Researcher: The target is a DapH/DapD/GlmU-related protein from Porphyromonas: MKLLKIETEDGAVIEYRYKDVEQLKRLLPRSLRIKIGSDVELGNYVLIRENVKIGDGCIIGDDVEICSDVKIGNNVQIGAWCTIMDGVRIKDNAYLSPATDVTGE

The starting nanobody, numbered sequentially like the target, is: QVQLVESGGSLVQPGGSLRLSCAASGRTDILRSVGWFRQAPGKEREFVAAIELRGGITNYADSAKGRFTLSRDNTKNTVYLQMNSLKPDDTAVYYCAARPHSYLSASPELYNYWGQGTQVTVSS

In silico complex, binder last:
Amino acid sequence: MKLLKIETEDGAVIEYRYKDVEQLKRLLPRSLRIKIGSDVELGNYVLIRENVKIGDGCIIGDDVEICSDVKIGNNVQIGAWCTIMDGVRIKDNAYLSPATDVTGE
Amino acid sequence: QVQLVESGGSLVQPGGSLRLSCAASGRTDILRSVGWFRQAPGKEREFVAAIELRGGITNYADSAKGRFTLSRDNTKNTVYLQMNSLKPDDTAVYYCAARPHSYLSASPELYNYWGQGTQVTVSS
Repeated sequence: MKLLKIETEDGAVIEYRYKDVEQLKRLLPRSLRIKIGSDVELGNYVLIRENVKIGDGCIIGDDVEICSDVKIGNNVQIGAWCTIMDGVRIKDNAYLSPATDVTGE
Repeated sequence: QVQLVESGGSLVQPGGSLRLSCAASGRTDILRSVGWFRQAPGKEREFVAAIELRGGITNYADSAKGRFTLSRDNTKNTVYLQMNSLKPDDTAVYYCAARPHSYLSASPELYNYWGQGTQVTVSS
């Protein structure tokens, strides 16, 4: 079982325990506007905020934080402990080394 | 693997000032942000302020804005909370906490490392 954390716009923290990503997709409320593509792998203890899109074939490392309004393309690899700040767009096929901070500047 | 130690808590008169320190040791290279929380008797732990360690960006709770100032000394792995114009309502145990993420969360559940706390008492 892996753990996903959600921080809502109200500041509440909600935990989802799941066996696989397809189960997780069914557990997530539609109101959070979180879209996760096919063949996505998520590490343990990932945090996702609202209005996030993750494309197909992505590999997201352990303890990654994905902030609000982020759009991640297809086949992206994100190393452990990365922080993807609000509004960031990540192109298809990108690779982010562990512990990278990505801003939308 | 990360240790946080607060210091500087004291008894002070209303209107006074205190400077709290949060010293980090161990694997401090993984830390990206530090937050201060406080807890008064019978109340829930409350967000006070947070600072992003690389760029110095800060976030303050409304109760702290204009009176409290965060700063850091990267050479000492220490974050400071300067508290001015203290009021009796500021009486609490103050905790520092740290995260390996740059986002300045006000949610204590998202902080990975905690100090033991330092008592601040403001009384007339």

Modeller: Every structure and outcome here is a prediction, with no binding measurements behind it.

Researcher: The first round pairs Tyr103Thr with Ser105Arg, both in the binder's CDR3. What happens?

Modeller: Predicted binding is about the same, so the starting design remains the baseline. Tyr103 rests against the target's Arg49, Cys67 and Met85; threonine keeps Met85 and hydrogen-bonds to Glu65. Arg105 replaces serine's hydrogen bond to target Glu7 with salt bridges to Glu7 and Glu65, but sits near the like-charged Arg49. Elsewhere, binder Glu109 and Asn112 gain hydrogen bonds, while Arg54 loses its salt bridge and Ser107 its bond to Glu7. The gains and losses may cancel.

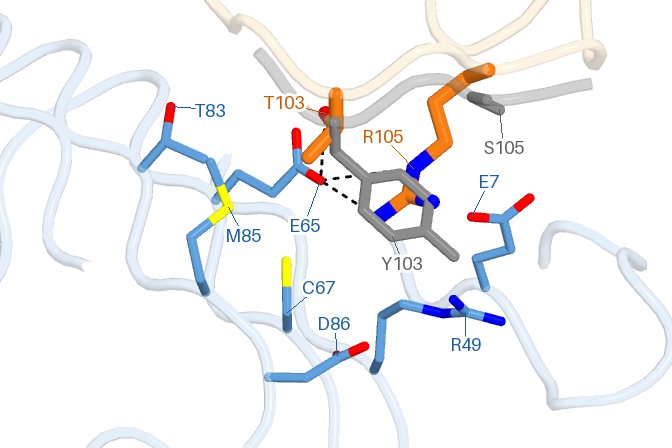
Tyr103Thr and Ser105Arg, with old side chains gray, new ones orange, and target residues including Glu7, Arg49, Glu65 and Met85 blue. The close-ups each come from a single predicted structure, whose polar contacts are dashed; the description keeps to bonds found in a majority of the models.

Researcher: What about Arg32Asn in CDR1 with Ser105Pro?

Modeller: Predicted binding is much weaker. In the baseline, Arg32 hydrogen-bonds to the backbone of target Ala99, and Ser105 to target Glu7. The variant has no reliable pose, so its contacts are unknown. Asparagine may be too short, while proline lacks a hydroxyl and constrains the loop; either could be responsible.

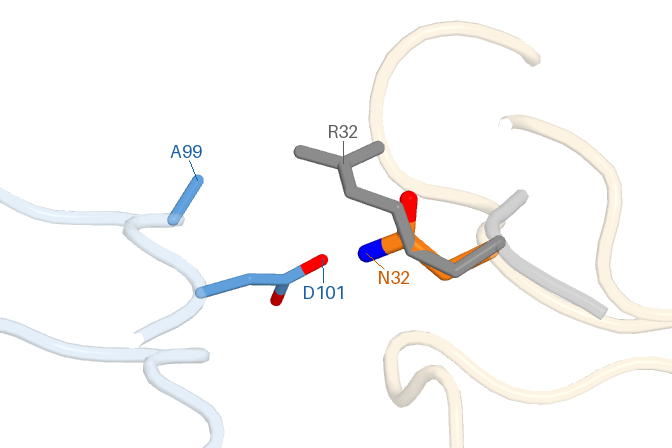
Arg32Asn beside target Ala99 and Asp101.

Researcher: And Arg54Leu in CDR2 with Pro100Glu in CDR3?

Modeller: That pair is predicted to be very harmful. Arg54 forms a salt bridge with target Asp101, and Pro100 lies against target Trp81. The new arrangement is uncertain, but leucine cannot form that bridge, and glutamate may be a poor replacement for a ring resting on tryptophan.

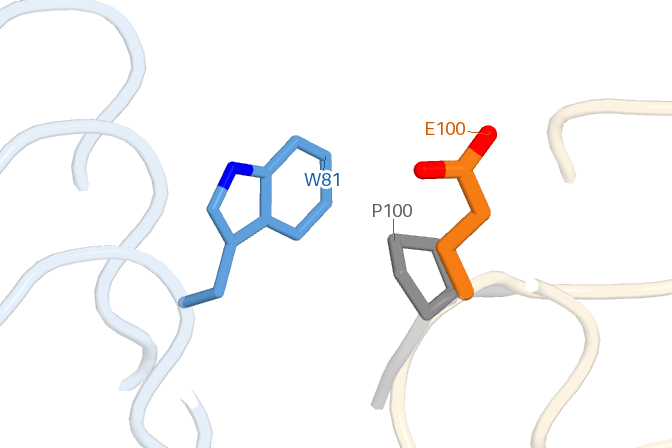
Pro100Glu next to target Trp81.

Researcher: How do Arg32Leu and Tyr103Pro fare?

Modeller: They give weaker predicted binding, with no dependable placement on the target. Leucine's side chain cannot donate arginine's hydrogen bond to target Ala99. Proline may give up tyrosine's broad packing or bend CDR3, but this round cannot separate those effects.

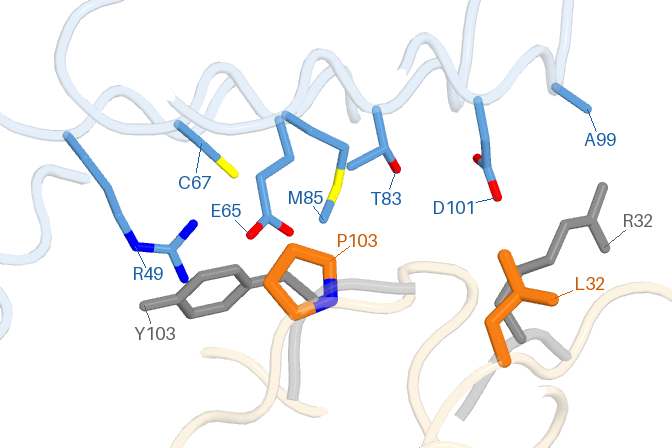
Tyr103Pro and Arg32Leu with target Arg49, Cys67, Met85 and Ala99.

Researcher: What does Ser107Val, in CDR3, do alone?

Modeller: It is predicted to be harmful. Ser107 hydrogen-bonds to the target's Glu7 and the backbone of Gly11. Valine's contacts cannot be assigned, but it removes the hydroxyl and adds a branched side chain where space may be tight.

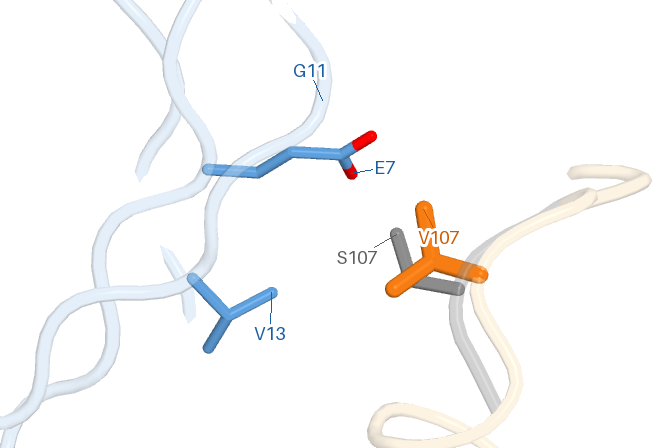
Ser107Val among target Glu7, Gly11 and Val13.

Researcher: Suppose Arg54Lys comes with Leu110Pro in CDR3.

Modeller: Predicted binding becomes far weaker, and no clear binding mode emerges. Leu110 sits against the target's Glu7, Val13 and Leu47, and proline probably covers that partly hydrophobic patch poorly. Lysine keeps the positive charge, though it may not meet target Asp101 as arginine does. Neither mutation is isolated here.

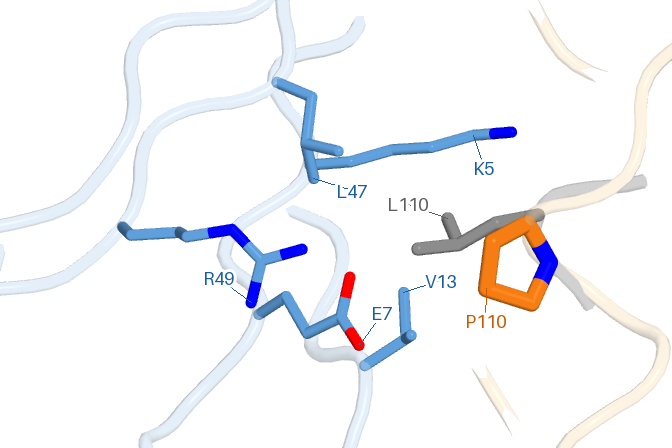
Leu110Pro with target Glu7, Val13 and Leu47.

Researcher: What about Tyr103Asp by itself?

Modeller: This mutation is predicted to be strongly harmful. There is no trustworthy pose to inspect, but aspartate would remove the ring lying against target Arg49, Cys67 and Met85 and put a negative charge near target Glu7 and Glu65. Since threonine is tolerated alongside Ser105Arg, repulsion seems a likelier cause than losing the ring alone.

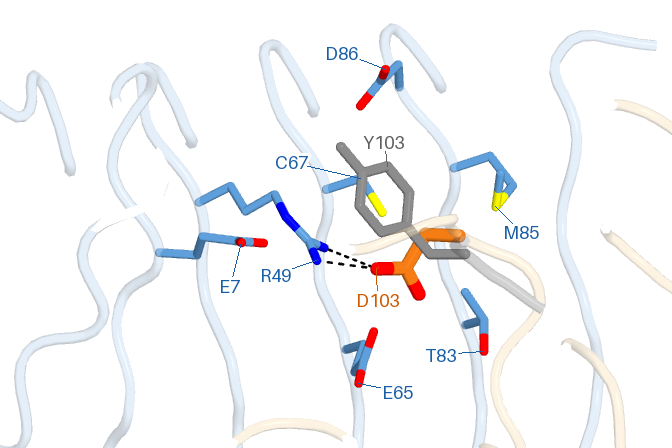
Tyr103Asp amid target Glu7, Arg49, Glu65, Cys67 and Met85.

Researcher: The next round combines Arg99Gly and Ser102Thr in CDR3.

Modeller: Predicted binding is much weaker. The baseline's Arg99 makes a salt bridge with target Glu65, and Ser102 hydrogen-bonds to target Asp101. Glycine cannot make the bridge and may loosen the loop; threonine keeps a hydroxyl but adds bulk. With the variant's position unresolved, both remain possible causes.

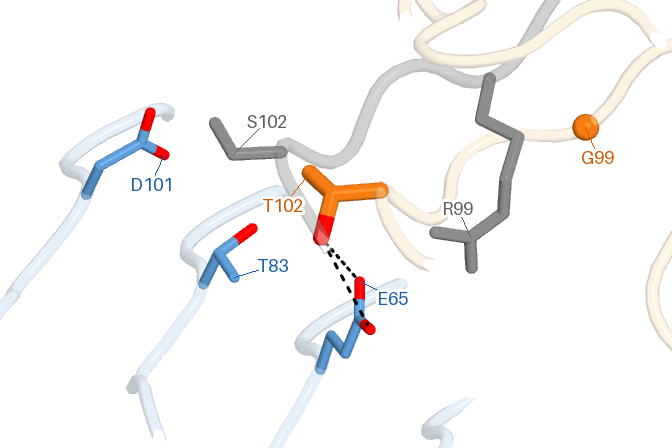
Ser102Thr and Arg99Gly near target Glu65, Thr83 and Asp101.

Researcher: And Arg99Tyr alone?

Modeller: It too is predicted to be very harmful, leaving no convincing pose. Tyrosine is large and can hydrogen-bond, but cannot replace the salt bridge to target Glu65. That suggests this position needs arginine's charge and reach.

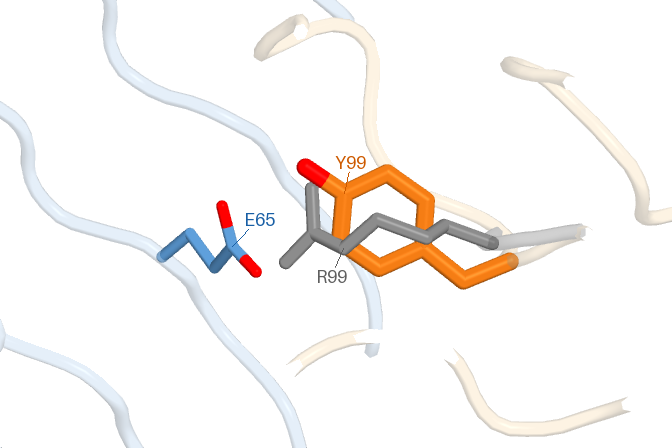
Arg99Tyr, laid onto the baseline's pose, beside target Glu65.

Researcher: What comes of Glu52Met in CDR2 with Ser107Ala?

Modeller: Predicted binding is stronger, and both mutations enter the baseline. Glu52 has no consistent target contact, whereas Met52 just brushes target Met85. Ala107 gives up serine's hydrogen bonds and only grazes target Glu7, Gly11 and Val13. Such light contacts do not explain the gain. Removing a negative charge facing an acidic surface may help, but neither mutation can take sole credit.

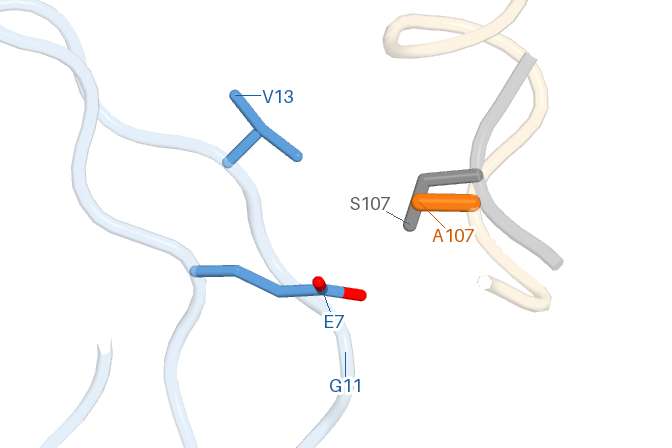
Ser107Ala beside target Glu7, Gly11 and Val13.

Researcher: On that baseline, what does His101Arg in CDR3 do?

Modeller: It makes predicted binding far weaker. His101 lies against the target's Glu65 and Trp81 and hydrogen-bonds to Thr83 and the backbone of Asp63. The arginine variant cannot be placed reliably. Despite the nearby acids, a long, positive side chain apparently cannot substitute for the compact ring.

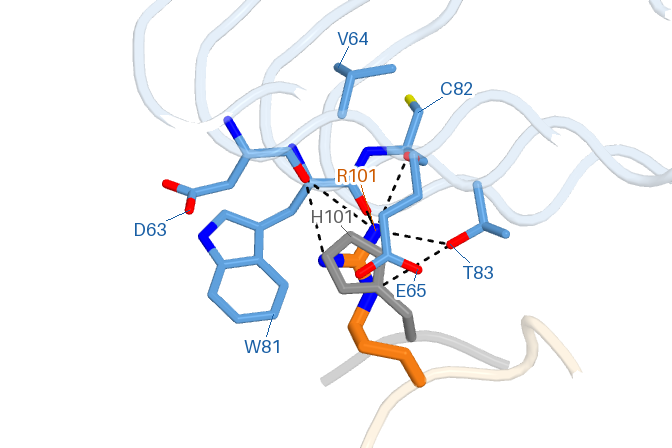
His101Arg with target Asp63, Glu65, Trp81 and Thr83.

Researcher: What if His101Arg comes with Met52Asn and Ala107Leu?

Modeller: The combination is predicted to be very harmful, and its contacts are uncertain. Losing histidine's fit could account for that alone. Asparagine may also forfeit the light touch on target Met85, and leucine may crowd target Gly11, but their own effects are hidden.

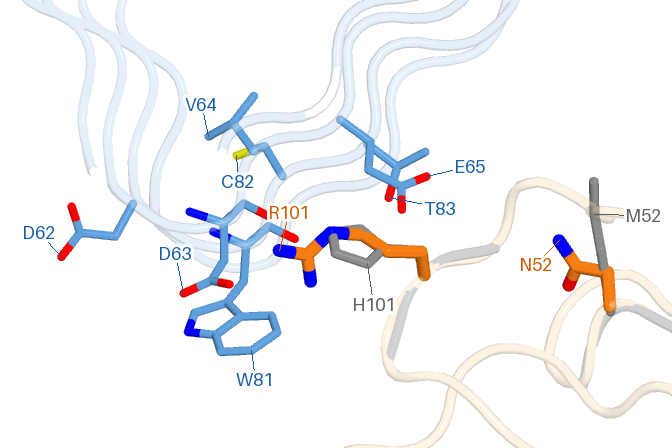
His101Arg and Met52Asn, laid onto the baseline's pose, with target Asp63, Glu65, Trp81 and Thr83.

Researcher: And His101Arg with Ala107Arg and Leu110Tyr?

Modeller: Again, predicted binding is much weaker, without a settled pose. Larger side chains replace Ala107 and Leu110, both near target Glu7 and Val13. They fail to rescue His101Arg, though that does not show whether either would be tolerated alone.

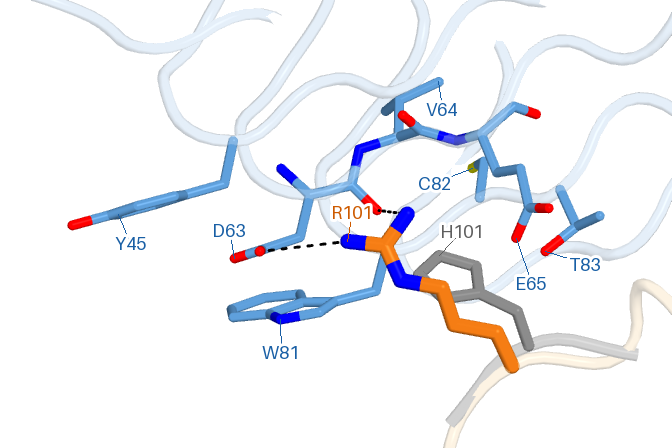
His101Arg among target Tyr45, Asp63, Glu65, Trp81 and Thr83.

Researcher: How about His101Phe with Leu110Val?

Modeller: Together they are predicted to be strongly harmful. Phenylalanine keeps an aromatic ring but cannot make histidine's hydrogen bonds, and valine has less reach toward target Val13 and Leu47. Either might matter; the modelled complex is too uncertain to say.

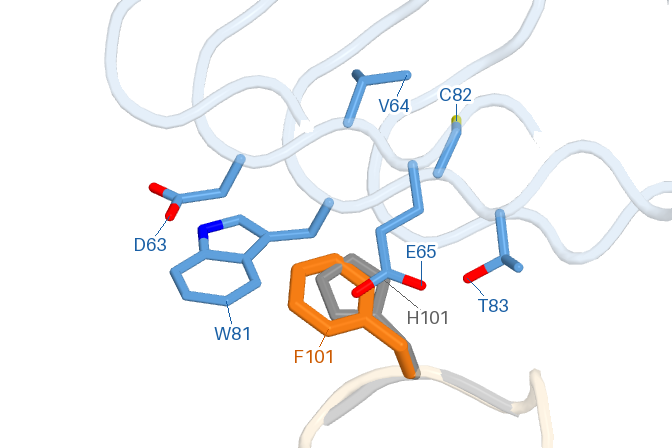
His101Phe, laid onto the baseline's pose, near target Asp63, Glu65, Trp81 and Thr83.

Researcher: What does Ser105Thr do?

Modeller: It is predicted to be helpful and joins the baseline. Threonine hydrogen-bonds to target Glu7 just as serine does, so the contacts leave the improvement unexplained. Its extra methyl group might steady the loop while preserving the hydroxyl.

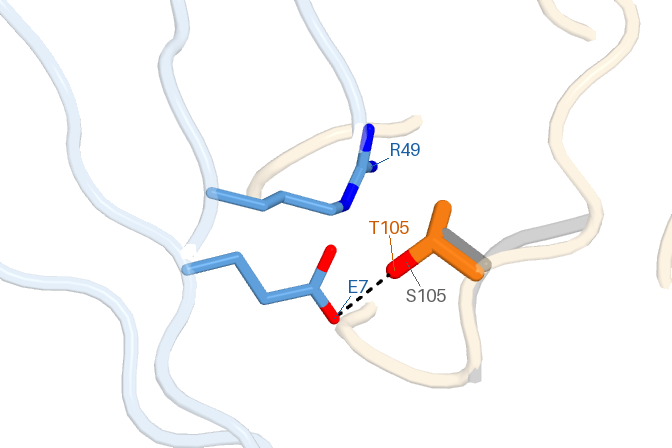
Ser105Thr beside target Glu7 and Arg49.

Researcher: What about Tyr103Asn, Leu104Pro and Ala106Lys, all in CDR3?

Modeller: Predicted binding is much stronger, and all three are carried forward. Asn103 keeps tyrosine's contact with target Cys67 and trades those with Arg49 and Met85 for hydrogen bonds to Glu7 and Glu65. Its neutral amide can donate to these acids, which may explain the contrast with aspartate. Pro104 rests on target Met85, where Leu104 has no stable contact. Ala106 only skims target Glu7, whereas Lys106 hydrogen-bonds to the backbone of target Glu9 and lies along Asp10 and Gly11.

In CDR2, Met52 gains contact with target Asp101, Ile57 meets target Thr103, and Arg54 bonds to the backbone of target Ala99. Meanwhile, the binder's His101 loses its bond to Thr83, and Leu110 its contact with Glu7. The gain belongs to the three mutations together.

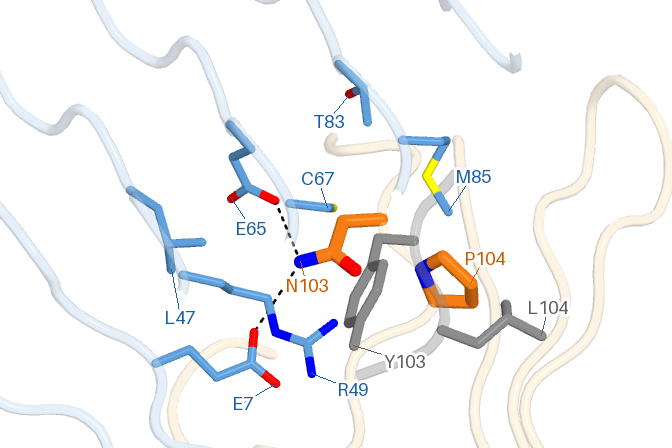
Tyr103Asn and Leu104Pro with target Glu7, Arg49, Glu65, Cys67 and Met85.

Researcher: Which design is best overall?

Modeller: The one carrying Glu52Met, Tyr103Asn, Leu104Pro, Ser105Thr, Ala106Lys and Ser107Ala, with much stronger predicted binding than the start: QVQLVESGGSLVQPGGSLRLSCAASGRTDILRSVGWFRQAPGKEREFVAAIMLRGGITNYADSAKGRFTLSRDNTKNTVYLQMNSLKPDDTAVYYCAARPHSNPTKAPELYNYWGQGTQVTVSS

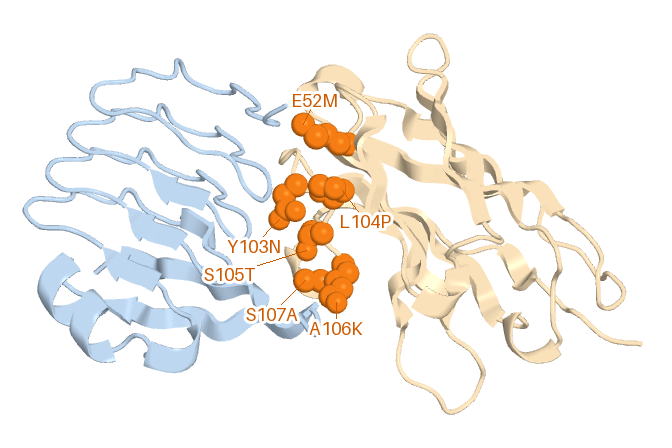
The whole final complex, with the target pale blue, the binder pale orange and the mutated side chains as orange spheres.

Researcher: So what does this target want from a binder?

Modeller: The predictions favor a CDR3 that offers hydrogen-bond donors and well-placed positive charge to an acidic surface. Binder Arg99 pairs with target Glu65, and His101 fits against Trp81 while bonding to the Asp63 backbone; single mutations support keeping both. Small, neutral polar residues suit binder positions 102, 103 and 105, facing target Asp101, Glu65 and Glu7. Binder Lys106 reaches the target's Glu9 loop, and Arg54 adds a salt bridge to Asp101 from CDR2.

Around these, the favored design uses nonpolar packing: binder Pro100 on target Trp81, Met52 and Pro104 on Met85, and Leu110 on Val13 and Leu47, with a small residue at binder position 107. Many of these preferences rest on combined mutations, so they are less certain.

The predictions argue against aspartate at binder position 103, valine at 107, and replacing Arg99 or His101. Positive charge alone is not enough, as His101Arg suggests: the side chain also appears to need a shape that fits its site.